Researcher: The target is NADH dehydrogenase [ubiquinone] 1 alpha subcomplex subunit 8-A, from a flowering plant.

Its sequence is: MEANAAVDGTGNPIPTSAVLTASAKHIGIRCMPENMAFLKCKKNDPNPEKCLEKGRDVTRCVLGLLKDLHQRCPKEMDAYVGCMYYYTNEFELCRKEQEAFEKVCPLK

The starting binder is a 116-residue nanobody: QLQLVESGGGLVQAGGSLRLSCTASGSVYGQGWFRQGPGKEREFVAYIIFYGGPMYYADSVKGRFTISRDNAKNTLYLQMNSLKSEDTAVYYCAAQSSIYHDRDVWGKGTRVTVSS

The two are predicted to dock like this:
């Protein structure tokens, strides 16, 4: 198993910094309702326990999306993740990999 | 340990503009701005989930405020235009270092005062 792979040996997502950064645009679009619900809760809740379920909803959405992306475009996702890992999330150095990934797995 | 440093607050006339900055000392998953006005609860203002991702805005600031990032400087910006007296608040930068939401980090805030 490569250290920068998007999934483990059983196909479960590995939400490392590189994986999350590479998938950021997809997460922001596809998990918008969960993200907004959490952000709204966070502003009004001095007790963080009240927002835990909304935080779990975000996590559930993100992990499901990462699995879906890897099933649909595994090579392109792994290449972009590998590039982001190697250059420590430097987007400018990984534009070709980003474009290839977004071509096979469109943002919508 | 992730640290956030805000700057750019100050006194401005209604209708004016200010740009807030927030520099992070490490990698972030999401970043954004919250504010707390006098006698009010802290409220969400604007948020970027990731570099280059979609931006979320509170309805009260849509069309007037723009959030952006400079990834080379690891710095988040909030461009505030057409300022109103109700925008007077302490503005806090916040960041997430994980999708598990187990470590949220807040800056100390920068004060914005909008005079009529």
């Amino acid at each position: 198993m490569e250290a920068n792979a998007a999934v483990d040996g059983t196909g479960n997502p590995i939400p490392t910094s590189a994986v999350l950064t590479a998938s950021a645009k997809h997460i922001g679009i596809r998990c918008m309702p969960e993200n907004m619900a959490f952000l709204k809760c966070k502003k009004n809740d001095p007790n963080p326990e009240k927002c835990l379920e909304k935080g779990r909803d975000v996590t559930r959405c993100v992990l499901g999306l990462l699995k879906d992306l890897h099933q649909r475009c595994p090579k392109e996702m792994d290449a972009y993740v590998g590039c982001m890992y190697y250059y420590t999330n430097e987007f400018e150095l990984c534009r070709k990999e980003q474009e290839a990934f977004e071509k096979v797995c469109p943002l919508k | 340990q992730l640290q956030l440093v805000e700057s750019g607050g100050g006194l401005v006339q209604a209708g004016g503009s200010l740009r807030l900055s927030c520099t992070a000392s490490g990698s972030v998953y999401g970043q954004g701005w919250f504010r707390q006005g006098p006698g009010k609860e802290r409220e969400f203002v604007a948020y970027i989930i990731f570099y280059g991702g979609p931006m979320y805005y509170a309805d009260s600031v849509k069309g007037r405020f723009t959030i952006s990032r400079d990834n080379a400087k690891n710095t988040l910006y909030l461009q505030m235009n057409s300022l109103k007296s109700e925008d007077t608040a302490v503005y806090y930068c916040a960041a997430q270092s994980s999708i598990y939401h187990d470590r949220d980090v807040w800056g100390k805030g920068t004060r914005v005062t909008v005079s009529s």

Where does it sit?

Modeller: On a mostly helical surface that mixes hydrophobic side chains with lysines. Numbering runs sequentially along each chain, without an antibody scheme. All structures and binding effects here are computed, and would need confirming by experiment.

Researcher: The first round changes the binder's F to W at position 50 and P to K at position 54. F50 grazes target A24, while P54 rests against target K25, G28 and I29. Is the variant expected to keep, gain or lose binding?

Modeller: It is likely to lose binding. No reliable pose emerges, and the effects of the larger ring and the new charge cannot be separated.

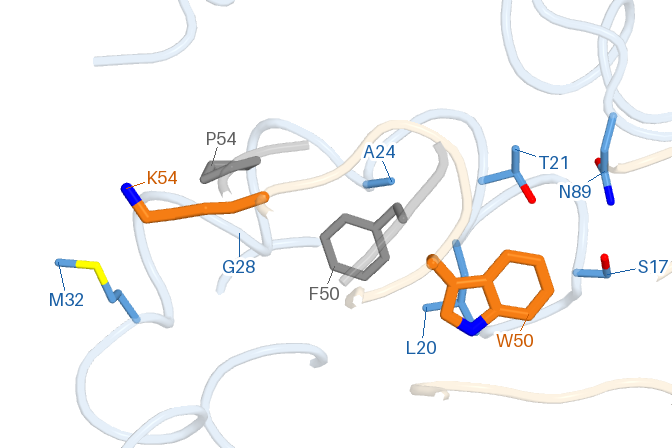
F to W at position 50 and P to K at position 54, with old side chains gray, new ones orange and target residues, including A24, G28 and M32, blue. These views use one predicted model apiece and draw its polar contacts as dashes; the description keeps to bonds found in a majority of the models.

Researcher: Next come Y to S at position 51, which touches target F91, and P to F at position 54, beside target K25, G28 and I29. Is binding tighter than in the running best?

Modeller: No, it is predicted to be far weaker, with no trustworthy placement. Losing either the tyrosine ring or proline's rigidity could be responsible.

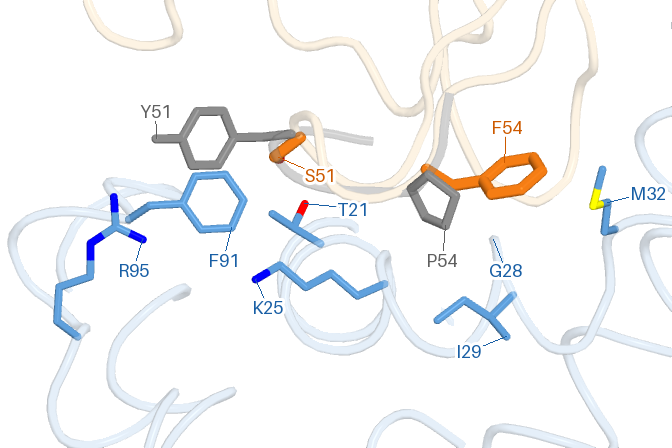
Y to S at position 51 and P to F at position 54, overlaid on the earlier pose near target K25, I29 and F91.

Researcher: Binder I99 contacts target P15, L20, V62 and L63, and its backbone hydrogen-bonds to T59. Would binding suffer with I to M at position 99?

Modeller: No, it is expected to hold steady. Methionine keeps all those contacts, suggesting that this greasy patch accepts another hydrophobic chain of similar size. The running best keeps isoleucine.

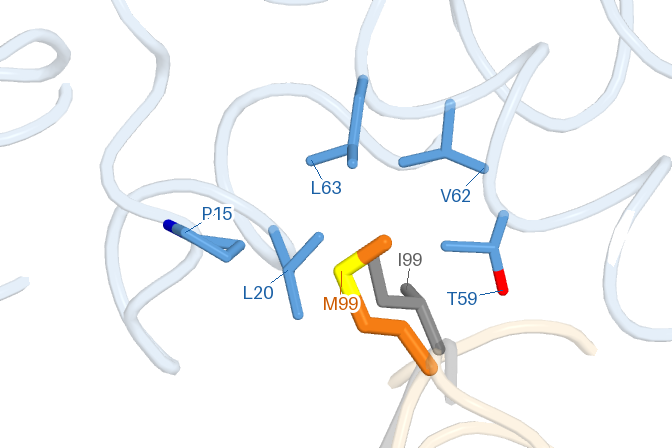
I to M at position 99, with target P15, L20, T59, V62 and L63.

Researcher: Would F to D at position 50, where the ring just brushes target A24, make a stronger or weaker binder?

Modeller: Weaker, by prediction, and the pose is uncertain. So faint a contact hardly explains it; perhaps the phenylalanine supports the binder's own loop.

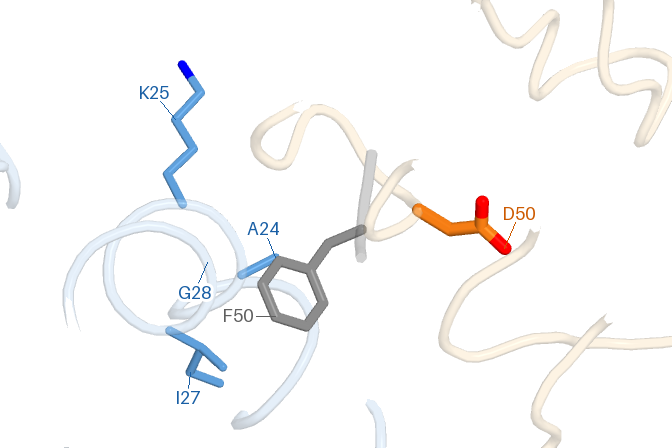
F to D at position 50, with target A24, K25, I27 and G28.

Researcher: Binder Y56 lies against target M32, N35, M36 and L39, hydrogen-bonding to N35 and the G28 backbone. Is Y to R at position 56 favourable?

Modeller: No, it is computed to be very unfavourable, and no dependable pose results. A charged side chain probably suits this methionine and leucine surface poorly.

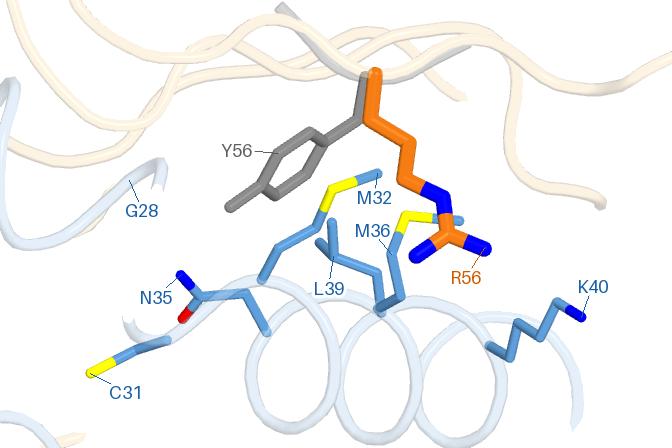
Y to R at position 56, overlaid on the earlier pose near target M32, N35, M36 and L39.

Researcher: Take Y to I at position 56, replacing that same tyrosine, with H to Q at position 101, where histidine meets target F38, G55 and V58. Is binding kept, gained or lost?

Modeller: A large gain is predicted, making this the running best. The binder shifts, setting I56 against target L39, K40 and K43, while Q101 has no stable partner. Binder F44 and Y47 gain target K42, and binder I49 gains target L39. Meanwhile F44 leaves target M36 and L39, and binder P54 leaves target K25. Isoleucine may fit well against leucine and the lysines' hydrocarbon stems, but this round cannot credit either substitution alone.

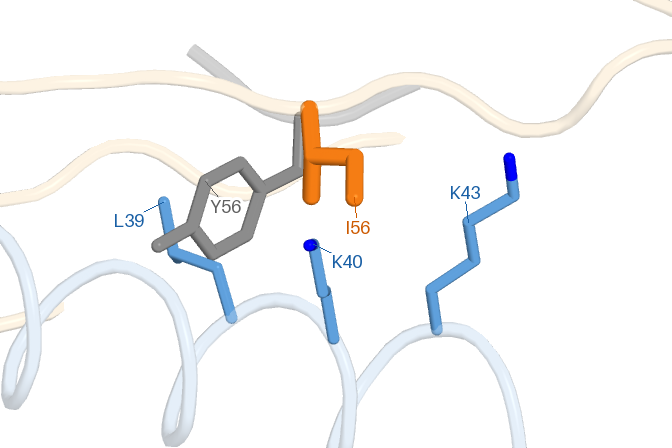
Y to I at position 56, with the old binder overlaid on the new pose beside target L39, K40 and K43.

Researcher: Binder Q101 makes no lasting contact. Does Q to T at position 101 tighten binding?

Modeller: Yes, modelled binding is tighter, and T101 is carried forward. It has no lasting contact either, so the interface does not explain the gain. An effect on loop shape is possible.

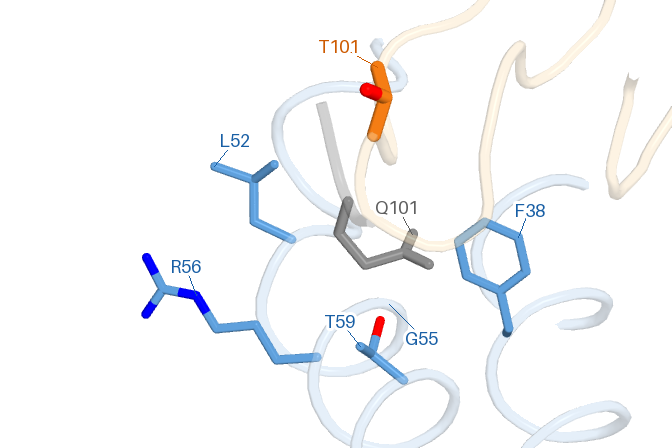
Q to T at position 101, with target F38, G55 and T59.

Researcher: Binder I99 now touches target P15 and V62, retaining its backbone bond to T59. Would I to T at position 99 hurt binding?

Modeller: Yes, binding is expected to suffer badly, and the binder cannot be placed reliably. Given the earlier tolerance of methionine, threonine is probably too small and polar for this patch.

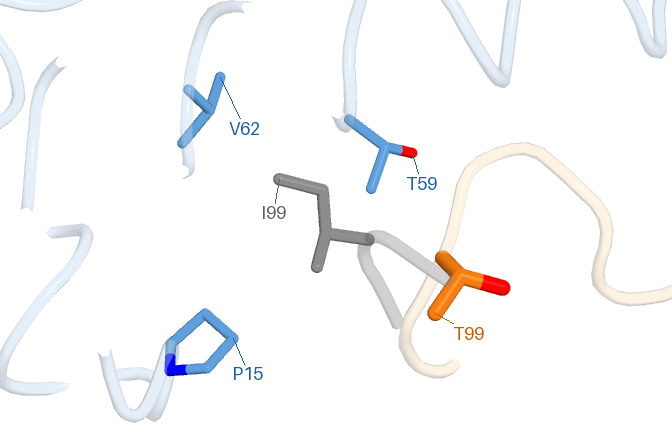
I to T at position 99, overlaid on the earlier pose near target P15, T59 and V62.

Researcher: Binder D102 leans on target L52. Is the binder stronger or weaker with D to E at position 102?

Modeller: Stronger in the predictions, so E102 joins the running best. It touches target G55 as well as L52. The extra methylene plausibly improves reach while preserving the charge.

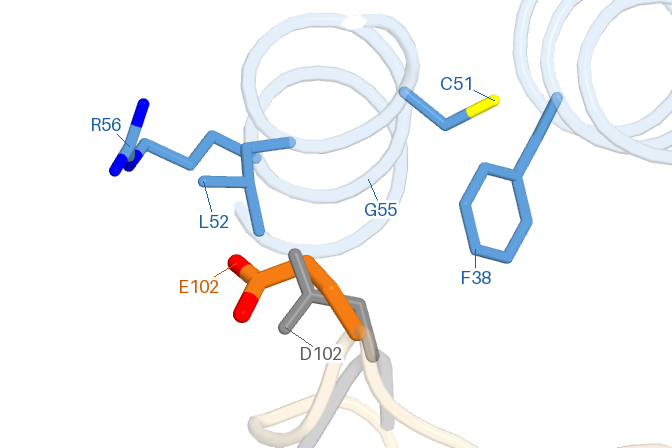
D to E at position 102, with target L52, G55 and R56.

Researcher: Binder I56 now sits against target M36, L39, K40 and K43. Is going back, I to Y at position 56, favourable?

Modeller: No, the prediction is strongly unfavourable, with no credible pose. The starting design accommodates tyrosine, but the shifted arrangement may lack room for it. This reversal isolates isoleucine's value in the present design.

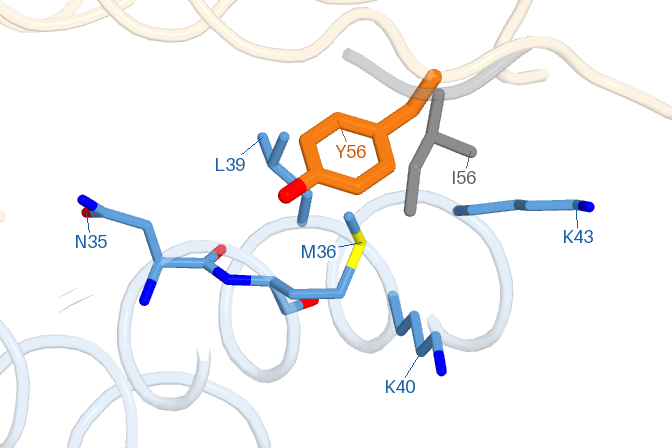
I to Y at position 56, overlaid on the earlier pose near target M36, L39, K40 and K43.

Researcher: With E to N at position 102, which contacts target L52 and G55, should binding hold, rise or fall?

Modeller: It is likely to fall sharply. Asparagine retains only L52 and the pose moves, separating binder Y51 from target L20 and binder I56 from target M36. Both length and charge may matter: target R56 is nearby, although no salt bridge to it is modelled.

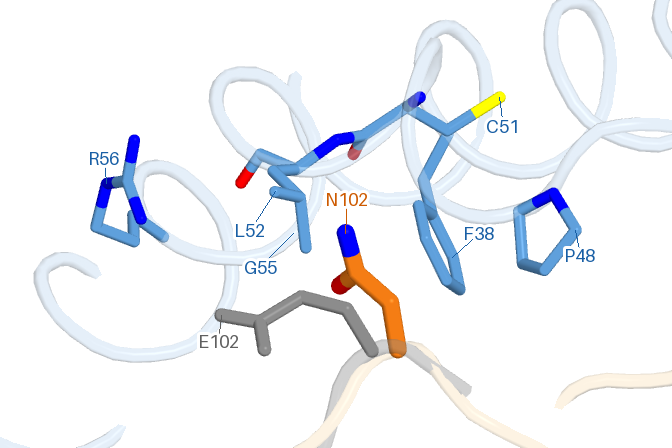
E to N at position 102, with target L52, G55 and R56.

Researcher: Binder P54 now rests on target M32 and L39. Does P to L at position 54 give tighter binding?

Modeller: No, predicted binding is essentially unchanged. Leucine meets target N35, M36 and L39, and binder Y51 picks up target I27. This looks like an even exchange of mostly hydrophobic contacts, and proline stays.

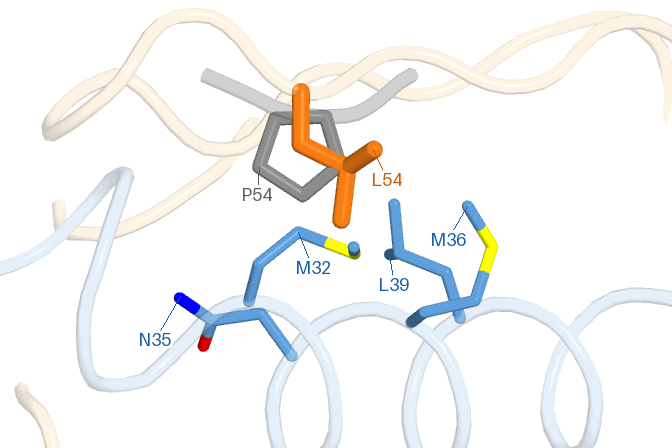
P to L at position 54, with target M32, N35, M36 and L39.

Researcher: Consider I to V at position 56 with I to F at position 99. I56 covers target M36, L39, K40 and K43; I99 touches target P15, V62 and L63 and bonds to T59. Would binding suffer?

Modeller: Yes, severely, according to the prediction. V56 keeps only L39. F99 contacts target P15, L20, T59 and V62 but lacks the backbone hydrogen bond. Binder Y29 trades target N35 and V58 for L20, binder F50 gains target L20 and I27, and binder F44 loses target K42. Valine may be too short, phenylalanine too bulky, or both.

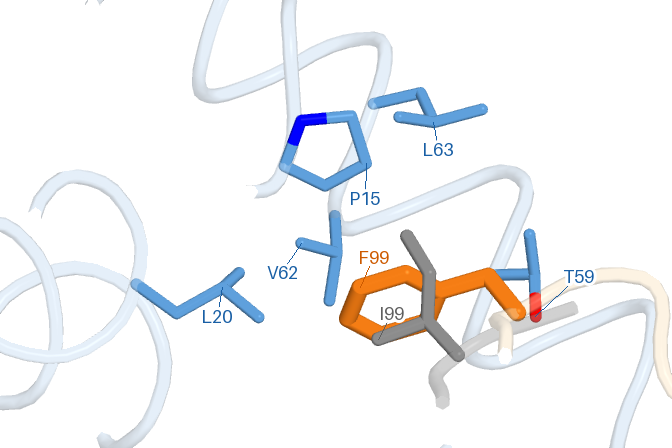
I to F at position 99, with target P15, L20, T59, V62 and L63.

Researcher: What about I to P at position 99, on that same patch, with E to D at position 102, against target L52 and G55? Stronger or weaker?

Modeller: Much weaker, as computed, with the pose unresolved. Aspartate undoes an earlier gain, and proline may add to the cost by constraining the backbone that bonds to target T59.

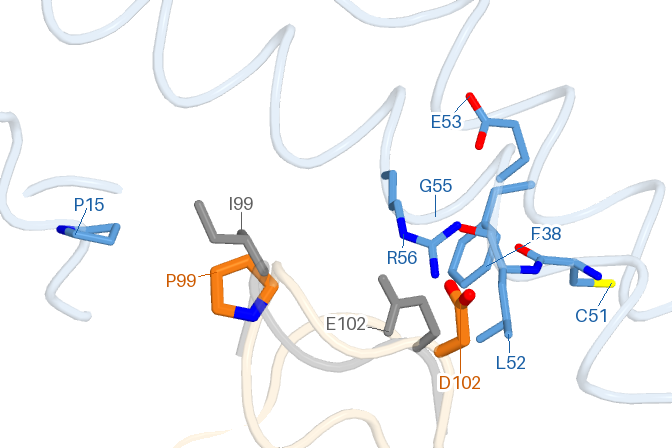
I to P at position 99 and E to D at position 102, overlaid on the earlier pose near target P15, L52 and G55.

Researcher: Binder Y29 hydrogen-bonds to target N35 and lies against V58. Is Y to D at position 29 a favourable substitution?

Modeller: No, it is predicted to be highly unfavourable. Aspartate loses both contacts and only skims target L20. Binder I49 gains target F38 and binder I99 swaps packing against target V62 for T59, while binder Y51 and I56 lose target A24 and M36, respectively. Tyrosine's length probably lets it pack and hydrogen-bond at once.

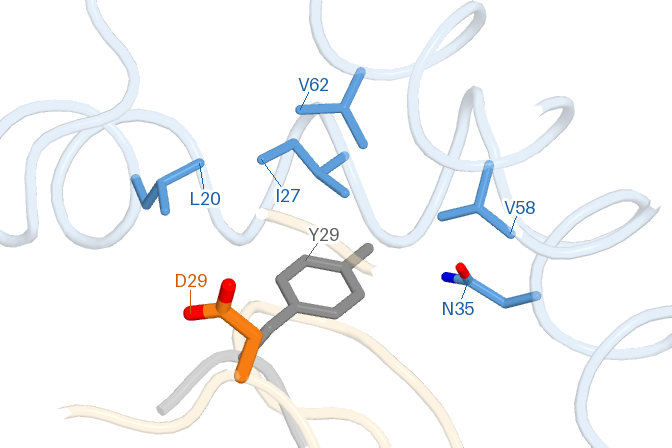
Y to D at position 29, with target L20, N35 and V58.

Researcher: E to K at position 102 reverses the charge beside target L52 and G55. Does it keep, gain or lose binding?

Modeller: It is likely to lose a great deal, and no clear pose emerges. Lysine is long too, so reach alone seems insufficient. Repulsion from target R56 is one possibility.

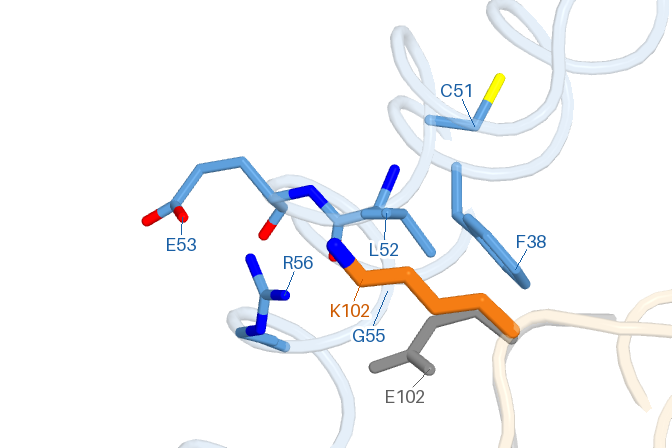
E to K at position 102, overlaid on the earlier pose near target L52, G55 and R56.

Researcher: Now pair I to F at position 49, touching target N35 and L39, with P to K at position 54, touching target M32 and L39. Does that bind more tightly than the running best?

Modeller: No, computed binding is far weaker. F49 keeps the same partners, but K54 merely grazes target M32 and M36. Binder F44 and Y47 lose target K42 as binder D104 packs against it, and binder I56 loses target K40. Lysine may suit the hydrophobic surface poorly, though the larger ring could also disturb the fit.

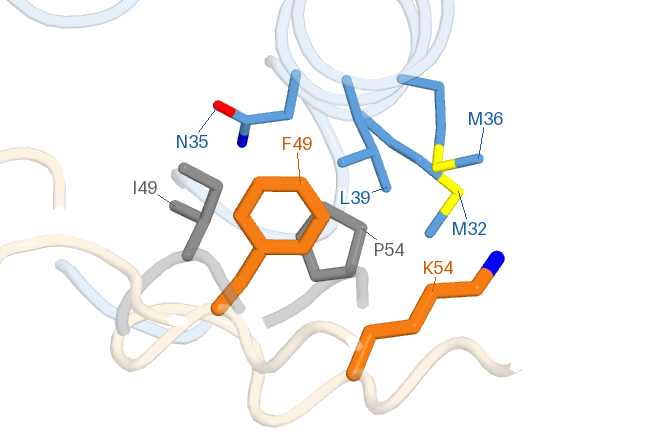
I to F at position 49 and P to K at position 54, with target M32, N35, M36 and L39.

Researcher: Binder S27 scarcely reaches target S17, while binder Y29 engages target N35 and V58. Would S to T at position 27 with Y to Q at position 29 harm binding?

Modeller: Yes, a heavy loss is expected, without a reliable pose. The aspartate result makes removal of tyrosine the likelier cause, but threonine is not tested alone.

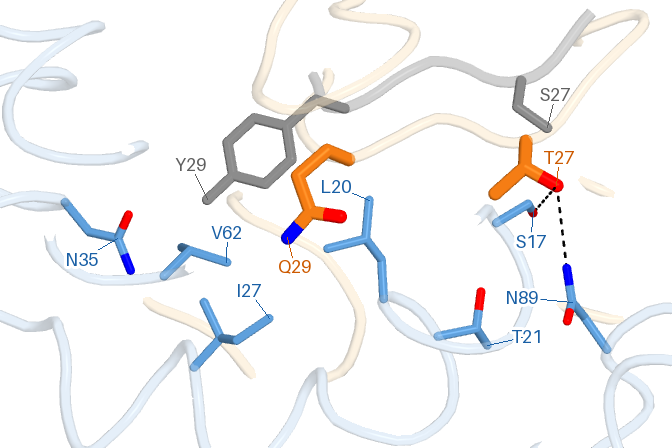
S to T at position 27 and Y to Q at position 29, with target S17, L20 and N35.

Researcher: Binder Y100 lies across target P15, T59 and L63. Does Y to R at position 100 give a stronger or weaker binder?

Modeller: A far weaker one is predicted. Arginine makes only glancing contact with T59 and L63, suggesting that this surface prefers a broad ring to a flexible, charged chain.

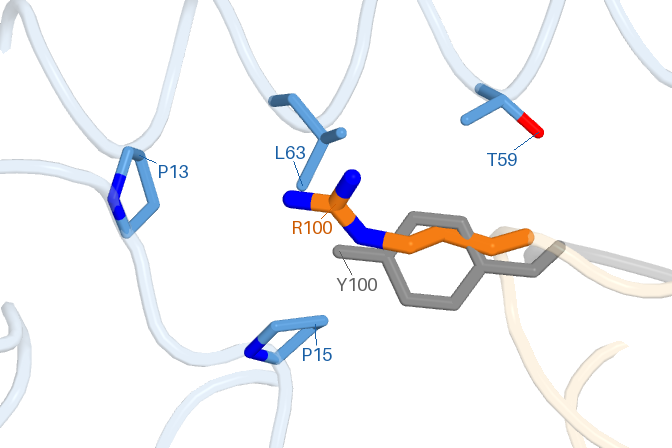
Y to R at position 100, with target P13, P15, T59 and L63.

Researcher: Which design is best overall?

Modeller: The one carrying Y to I at position 56, H to T at position 101 and D to E at position 102. It is predicted to bind far better than the start, with a confidently modelled interface.

Its sequence is: QLQLVESGGGLVQAGGSLRLSCTASGSVYGQGWFRQGPGKEREFVAYIIFYGGPMIYADSVKGRFTISRDNAKNTLYLQMNSLKSEDTAVYYCAAQSSIYTERDVWGKGTRVTVSS

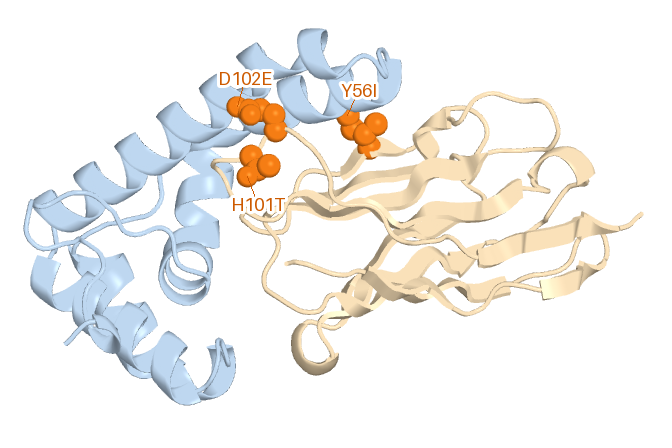
The whole final complex, with the target pale blue, the binder pale orange and side chains that differ from the start as orange spheres.

Researcher: What does this target want from a binder?

Modeller: The predictions favour medium-sized hydrophobic side chains at two binder positions: isoleucine at 56, against target M36, L39, K40 and K43, and isoleucine at 99, against target P15, V62 and L63 with a backbone bond to T59. Methionine also serves at 99 in the starting design. They favour tyrosine at 29, bridging target N35 and V58, tyrosine at 100, over target P15, T59 and L63, and glutamate at 102, reaching target L52 and G55. Threonine helps at 101 without a steady contact, and 54 accepts proline or leucine.

Around these, binder F44, Y47 and I49 line the target helix from N35 to K43, while binder D59 and D104 form salt bridges with target K43 and K42, respectively. None of these is tested individually.

The predictions argue against arginine at 56 or 100, tyrosine at 56 in the shifted pose, threonine at 99, aspartate at 29 or 50, and a shorter or positive side chain at 102. Lysine at 54, valine at 56, and phenylalanine or proline at 99 are also suspect, though each appears only alongside another substitution.